The target is a bacterial DUF2383 domain-containing protein.

Target sequence: MAVLDYIIPGYKGYRERTEGRATDRAFRDYMASKLKEVHDRLERVKFSITSDFSKIALLNDAEQATLLLTKVRDRMRWSNQGFAGTLTGSVAETEAIKAIEQFDQSLEQHRNTVETAINNIENQFAGGGDMKPAFFHLTSALRQMDSHMNEREALLRKTIG

Starting minibinder sequence: SKEKRKKLVEFLKKMLEEVDESNSLSDLIEIVDEIIEELKENDDIVKKEDIENMEFFRKYGIKYQENGGDPEFFKKMLKNIIKQLIKKYSS

Folding the sequences together gives this model.
């Protein structure tokens, strides 16, 4: 189990209303910042592809990944409307806190997969390997993150509603 | 065919200058079209793969434009490609 309060500055958990709102913001800012770094690396990969004209068709794969990455990153930056921070110490709230924390841990696992995928793309380009599977892995990880954001938002609306 | 290569390189250098002066994706894609037409007119000295790859780049450009892509980034990519063609046909 990843200990997010150890990794993410300002991640304190969802037990208290004020800390829950701050934790959600800290988590989403962390995720958006990490995805910004991946975006910049992907832009450099696209530039590198243009330096070898024989590989130009890979720009289509790279552009699809860029569009999906931008979508997910924008959701992290601007999607904070589901969490009201009105949780109390009841049994139902304890289960909701546990679910939100598990969801954040799952998203961090997918962020790690995205990091591994961009590393692989860069290594395949440098080594002259087949980059198409690496782009597929990146977009698959990003689709999982996008899907989990849908679930996180639904959970927050349902819990606080 | 030395003369044809020289004229192709001169054309590509002119296209590079036009790219520098362009400020829209539409204009840049028109330059890609002009390059493709010139390569096809010189298919006796131009490698088929270069024509095919430039056609791929055109399709990428259309998609990039549809997705609201940055003209300055596309300009830099097109310049890299033209410079590679200039180097290839200057040797």
């Amino acid at each position: 189990m990843a200990v997010l309060d150890y990794i993410i500055p300002g991640y304190k958990g969802y037990r208290e209303r004020t800390e829950g709102r701050a934790t959600d913001r800290a988590f989403r800012d962390y995720m958006a910042s990490k995805l910004k770094e991946v975006h910049d690396r992907l832009e450099r990969v696209k530039f590198s592809i243009t330096s070898d004209f024989s590989k130009i068709a890979l720009l289509n794969d790279a552009e699809q990944a860029t569009l999906l990455l931008t979508k997910v990153r924008d959701r992290m930056r601007w999607s904070n409307q589901g969490f009201a921070g009105t949780l109390t110490g009841s049994v139902a709230e304890t289960e909701a806190i546990k679910a939100i924390e598990q969801f954040d841990q799952s998203l961090e696992q997918h962020r790690n997969t995205v990091e591994t995928a961009i590393n692989n793309i860069e290594n395949q380009f440098a080594g002259g390997g087949d980059m198409k599977p690496a782009f597929f892995h990146l977009t698959s990880a990003l689709r999982q993150m996008d899907s989990h954001m849908n679930e996180r938002e639904a959970l927050l609306r349902k819990t606080i509603g | 065919s030395k003369e044809k290569r020289k004229k192709l390189v001169e054309f590509l250098k002119k296209m590079l200058e036009e790219v520098d002066e362009s400020n829209s994706l539409s204009d840049l894609i028109e330059i890609v079209d002009e390059i493709i037409e010139e390569l096809k007119e010189n298919d006796d000295i131009v490698k088929k793969e270069d024509i095919e790859n430039m056609e791929f780049f055109r399709k990428y450009g259309i998609k990039y434009q549809e997705n609201g892509g940055d003209p300055e980034f596309f300009k830099k990519m097109l310049k890299n490609i033209i410079k590679q063609l200039i180097k290839k046909y200057s040797s």

All structures and binding outcomes here are computed predictions, with no experiment behind them.

Q: Does Asn53→Gln/Tyr60→Phe in the binder improve the predicted fit with the target?

A: Yes, predicted binding improves, and this design becomes the incumbent, the best so far. Both swaps lie in binder helix 3. The longer Gln53 trades a hydrogen bond to the backbone of target Phe53 for one to that of Ile56, and also reaches Ser54. Binder Phe60 loses the tyrosine's hydrogen bond to target Glu63 but still rests against it and Leu59. The binder's backbone at 56 and 60 now bonds to target Asn60, suggesting a better-seated helix, though neither swap can take sole credit.

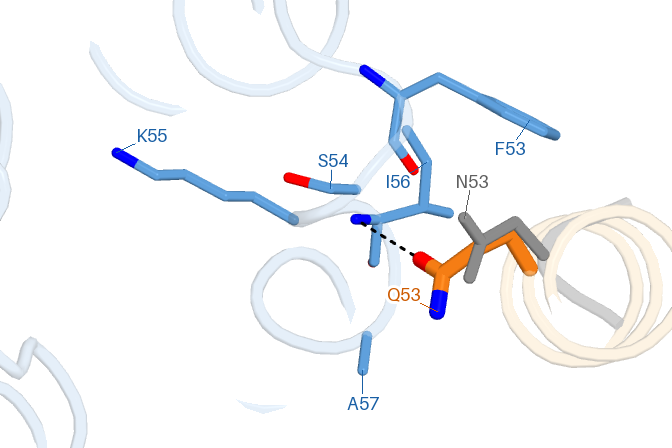
Binder Asn53→Gln beside target Phe53, Ser54, Lys55, Ile56 and Ala57, with the old side chain gray, the new one orange and target residues blue. The close-ups each come from a single predicted structure, whose polar contacts are dashed; the description keeps to bonds found in a majority of the models.

Q: Rate Phe57→Tyr/Phe60→Trp: helps, hurts, or neutral?

A: It hurts badly in the prediction, so the incumbent stays. Binder Tyr57 keeps its contacts with target Ile56 and Leu59, while Trp60 hydrogen-bonds to the backbone of target Leu59. However, the binder's backbone bonds to target Asn60 disappear, as does the bond from binder Gln53 to target Ile56. The added bulk may push helix 3 out of position.

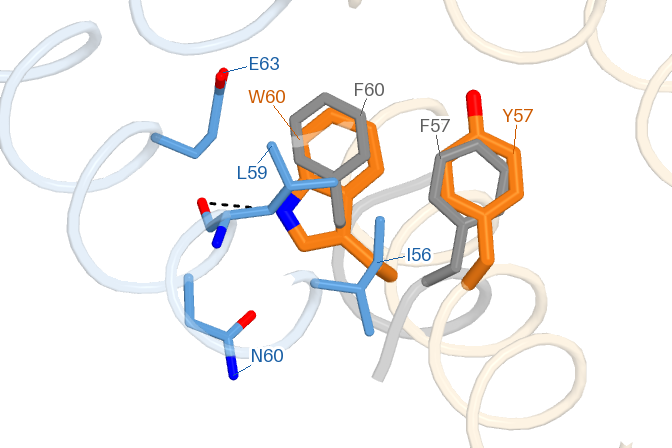
Binder Phe57→Tyr/Phe60→Trp with target Ile56, Leu59, Asn60 and Glu63.

Q: May I ask whether Phe73→Val/Gln84→Met is bad news for binding?

A: It is predicted to be neither good nor bad, and is not kept. In binder helix 4, the small Val73 loses touch with target Phe47, which binder Lys76 and Met77 now contact. Binder Met84 gives up the glutamine's hydrogen bonds to the backbone of target Thr50 and Phe53, lying along Ser51, Asp52 and Phe53 instead. New packing may offset the losses.

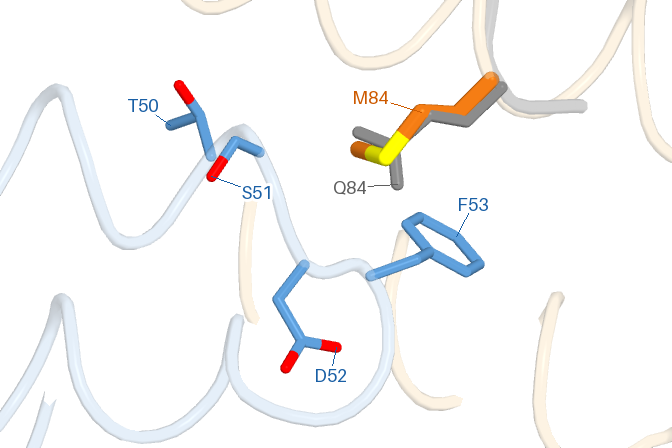
Binder Gln84→Met with target Thr50, Ser51, Asp52 and Phe53.

Q: Is Gln53→Glu/Phe57→Ile likely to strengthen binding?

A: No, it is predicted to weaken it greatly, and is dropped. Binder Glu53 retains only its contact with target Phe53; unlike glutamine, a charged glutamate cannot donate a hydrogen bond to the target's backbone. Binder Ile57 touches target Ile56 but falls short of Leu59, and the backbone bonds to target Asn60 vanish. Either swap could be responsible.

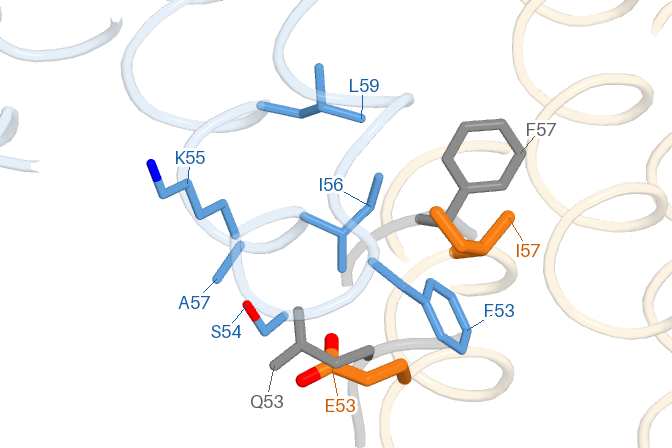
Binder Gln53→Glu/Phe57→Ile with target Phe53 through Ala57 and Leu59.

Q: Is this binder improved by Gln53→Asn/Tyr64→Asn?

A: It appears not; predicted binding worsens, and the incumbent stands. Binder Asn53 returns to bonding with the backbone of target Phe53, and helix 3 loses its backbone bonds to target Asn60. Binder position 64 only grazes the target before and after. This hints that glutamine's reach matters at 53, although the swap at 64 may contribute.

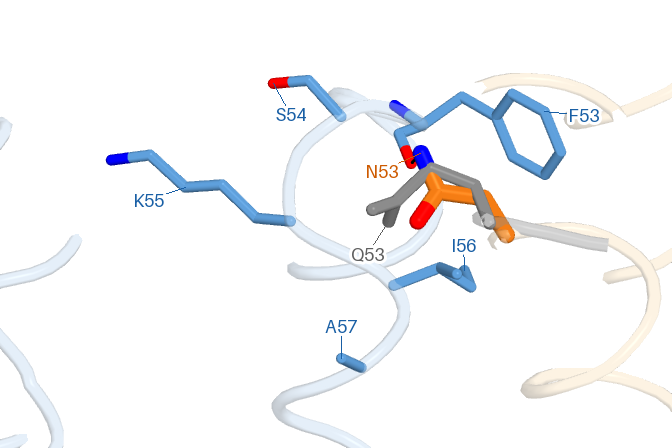
Binder Gln53→Asn with target Phe53 through Ala57.

Q: Would the Phe56→Leu/Phe57→Tyr variant bind better or worse than the incumbent?

A: Neither; it is predicted to be about the same, and is set aside. Binder Leu56 loses target Ile56 but keeps Ala57 and the backbone bond to Asn60. Binder Tyr57 covers target Ile56 and Leu59 as phenylalanine does. Since tyrosine is tolerated here, Trp60 becomes the likelier cause of the loss in step 2.

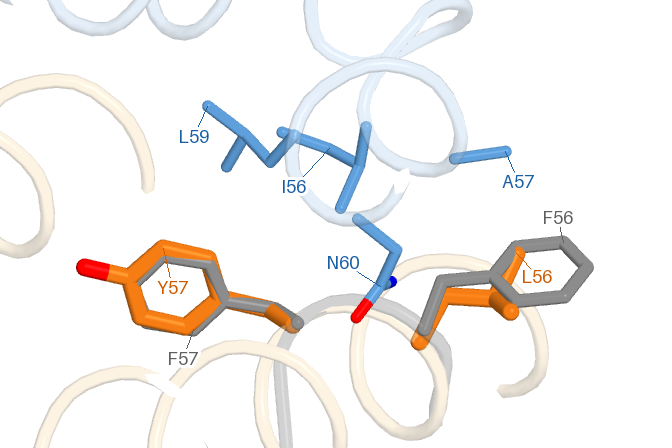
Binder Phe56→Leu/Phe57→Tyr with target Ile56, Ala57, Leu59 and Asn60.

Q: Does Phe56→Tyr/Leu85→Gln make the interface more complementary?

A: No, predicted binding is essentially unchanged, so the incumbent remains. Binder Tyr56 preserves the phenylalanine's contacts with target Ile56, Ala57 and Asn60. In helix 4, binder Gln85 leans on target Phe53 as leucine does. Both sites seem to tolerate added polarity.

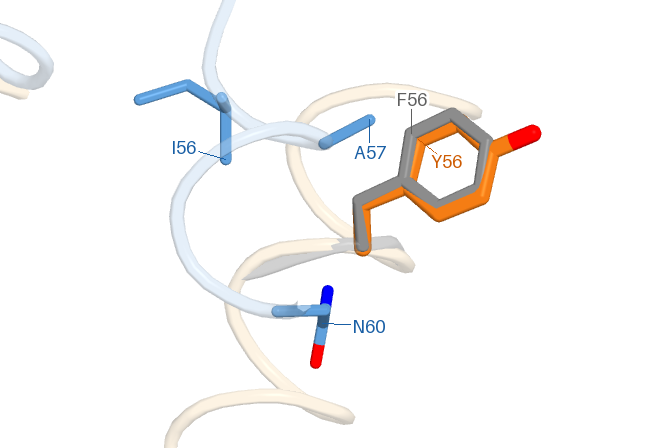
Binder Phe56→Tyr with target Ile56, Ala57 and Asn60.

Q: How does Asn67→Arg/Asn80→Trp rate: helpful, harmful, or neutral?

A: Harmful, by prediction, and it is discarded. In helix 3, binder Arg67 replaces a hydrogen bond to target Glu63 with salt bridges to Glu43 and Glu63, but comes near the like-charged Lys46. In helix 4, binder Trp80 exchanges the asparagine's hydrogen bond to target Thr50 for one to that residue's backbone. Repulsion or the bulky ring may outweigh the new attractions.

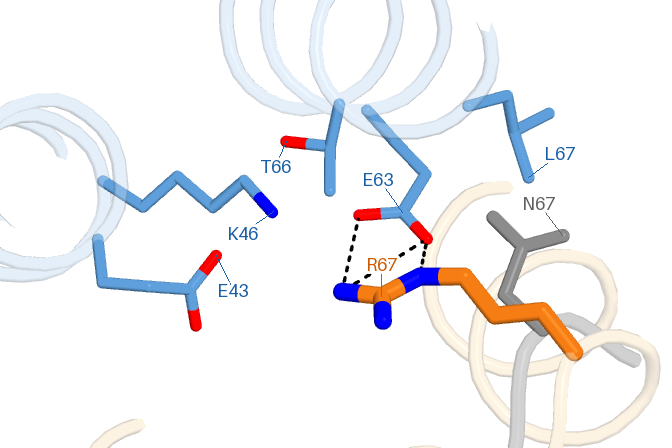
Binder Asn67→Arg with target Glu43, Lys46, Glu63, Thr66 and Leu67.

Q: Would you say Asn67→Trp/Lys76→Tyr is bad news for binding?

A: Yes, the prediction is much worse, and the incumbent holds. Binder Trp67 lies against target Glu63 and Leu67 without the asparagine's hydrogen bond. In helix 4, binder Tyr76 meets target Phe47, which lysine only brushes. Despite this added packing, the backbone bonds to target Asn60 are lost, perhaps because the large rings shift the binder.

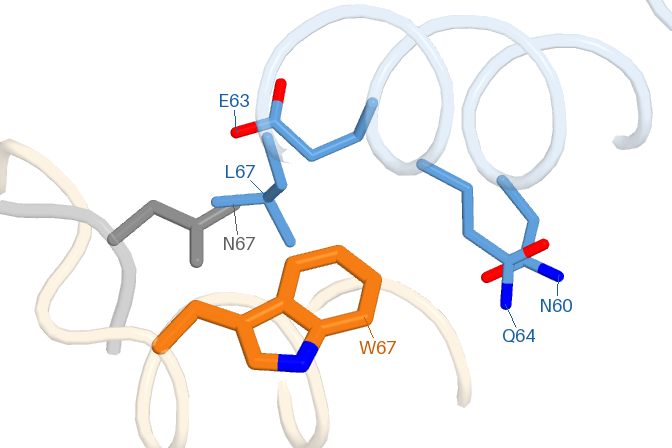
Binder Asn67→Trp with target Asn60, Glu63, Gln64 and Leu67.

Q: Is Phe56→Ala/Lys63→Ala expected to strengthen binding?

A: Yes, predicted binding improves, and this becomes the new incumbent. Binder Ala56 gives up target Ile56 but retains Ala57 and the backbone bond to Asn60, while binder Ala63, also in helix 3, only skims target Glu63. Binder Gln53 adds a hydrogen bond to the backbone of target Ala57, and binder Gln84 gains packing against target Phe53. That new bond also appears in steps 7 and 8, so it cannot explain the gain alone. Smaller, helix-favoring side chains may let helix 3 settle more comfortably.

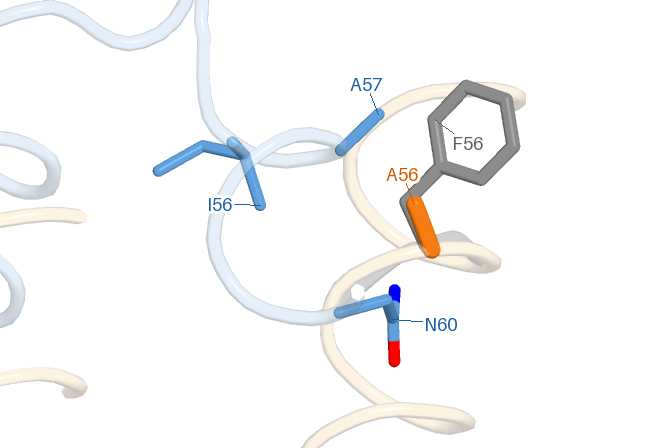
Binder Phe56→Ala with target Ile56, Ala57 and Asn60.

Q: Does Lys76→Arg/Met77→Asn make this a better binder?

A: Apparently not; predicted binding weakens, and the swaps are dropped. Binder Arg76, like lysine, scarcely reaches target Phe47. Binder Asn77 adds a hydrogen bond to target Thr50, but binder Asn80 loses both its bond and its packing there, and binder Gln84 leaves target Ser51. A short polar residue at 77 may disturb how helix 4 sits.

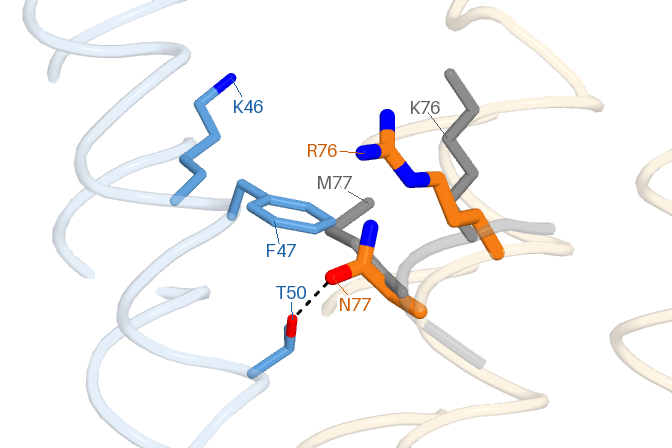
Binder Lys76→Arg/Met77→Asn with target Lys46, Phe47 and Thr50.

Q: Would Val19→Ala/Lys76→Glu bind better or worse than the incumbent?

A: About the same, by prediction, so it is not adopted. Binder position 19, in helix 1, has no lasting contact with the target either way. Binder Glu76 remains at the fringe of target Phe47, where charge seems to matter little. Binder Asn80 loses packing against target Thr50 but keeps its hydrogen bond.

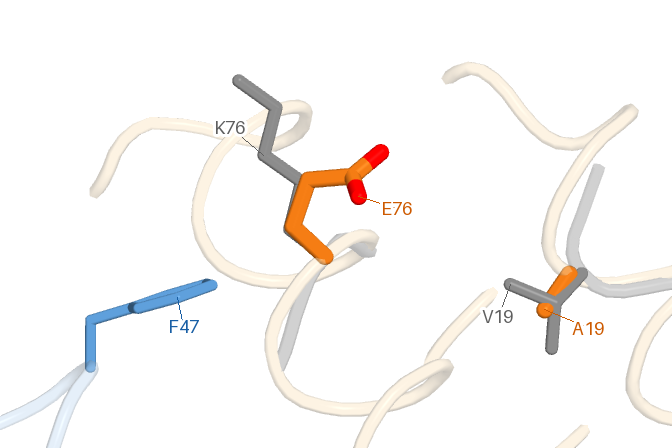
Binder Val19→Ala/Lys76→Glu, with target Phe47 drawn.

Q: Does Asp50→Ile/Met77→Thr improve the fit with the target?

A: No, predicted binding worsens, and the incumbent is retained. Binder Ile50, in helix 3, still touches target Phe53, and binder Thr77 still touches target Thr50. Yet binder Asn80 again loses its hold on target Thr50, and binder Gln53 its bond to the backbone of target Ile56. The echo of step 11 points toward methionine's long nonpolar chain at 77, though neither step isolates it.

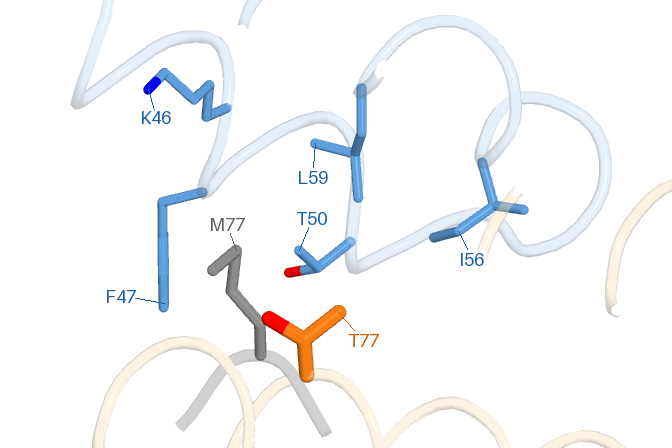
Binder Met77→Thr with target Lys46, Phe47, Thr50, Ile56 and Leu59.

Q: Rate Lys76→Glu/Lys87→Asp: does it help, hurt, or make no difference?

A: It is neutral in the prediction, and is not carried forward. Binder Glu76 now rests against target Phe47, while binder position 87, also in helix 4, stays clear of the target. Reversing these peripheral charges seems to have little effect.

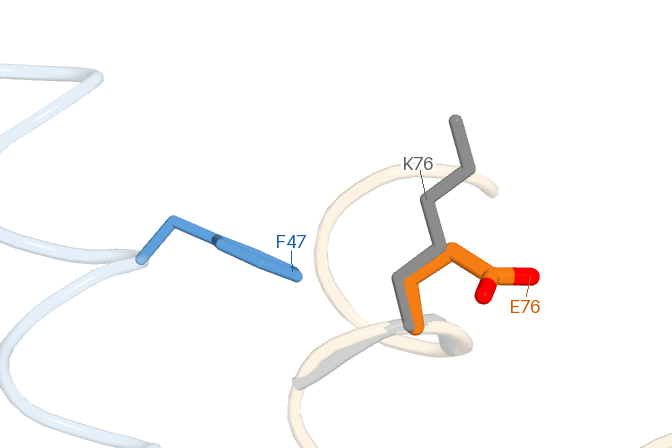
Binder Lys76→Glu with target Phe47.

Q: Might I ask whether Leu12→Phe/Lys88→Arg is bad news for binding?

A: It is predicted to be neither good nor bad, leaving the incumbent in place. Binder position 12, in helix 1, has no persistent target contact before or after. In helix 4, binder Arg88 reaches target Phe53, which lysine does not, and binder Ile81 picks up target Thr50. The contacts do not reveal why these additions bring no gain.

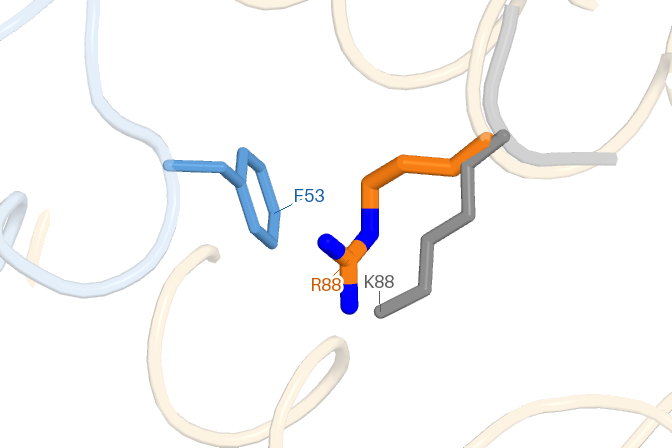
Binder Lys88→Arg with target Phe53.

The best design overall comes from step 10. It carries Asn53→Gln/Phe56→Ala/Tyr60→Phe/Lys63→Ala and is predicted to bind far better than the start, with a confidently modelled interface.

Final minibinder sequence: SKEKRKKLVEFLKKMLEEVDESNSLSDLIEIVDEIIEELKENDDIVKKEDIEQMEAFRKFGIAYQENGGDPEFFKKMLKNIIKQLIKKYSS

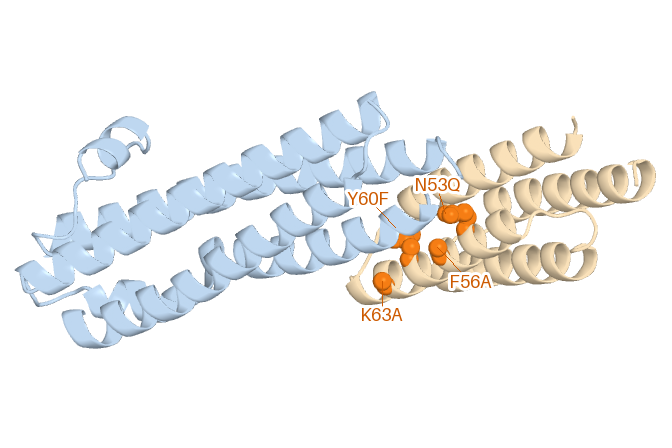
The final complex, with the target pale blue, the binder pale orange and side chains that differ from the start as orange spheres.

The predictions favor a binder that covers the target's loop residue Phe53 and the nearby hydrophobic Ile56 and Leu59, here with binder Met54, Phe57, Phe60, Ile81 and Leu85. Along helix 3, they favor glutamine at 53 to bond with the target's backbone, phenylalanine at 60, a ring at 57 (tyrosine is tolerated), and alanines at 56 and 63 as a pair. Binder Asn67 supplies a compact partner for target Glu63. Along helix 4, they favor Met77 and Asn80 against target Thr50, while binder positions 73, 76, 84 and 85 appear more forgiving.

Because every swap comes paired, the cautions are inferences. The predictions disfavor designs with tryptophan at binder 60, 67 or 80, arginine at 67, glutamate or asparagine at 53, isoleucine at 57, or a short polar residue at 77. Every variant that loses the backbone hydrogen bonds to target Asn60, or binder Asn80's bond to target Thr50, is predicted to bind worse, so preserving these appears more useful than adding contacts at the edges.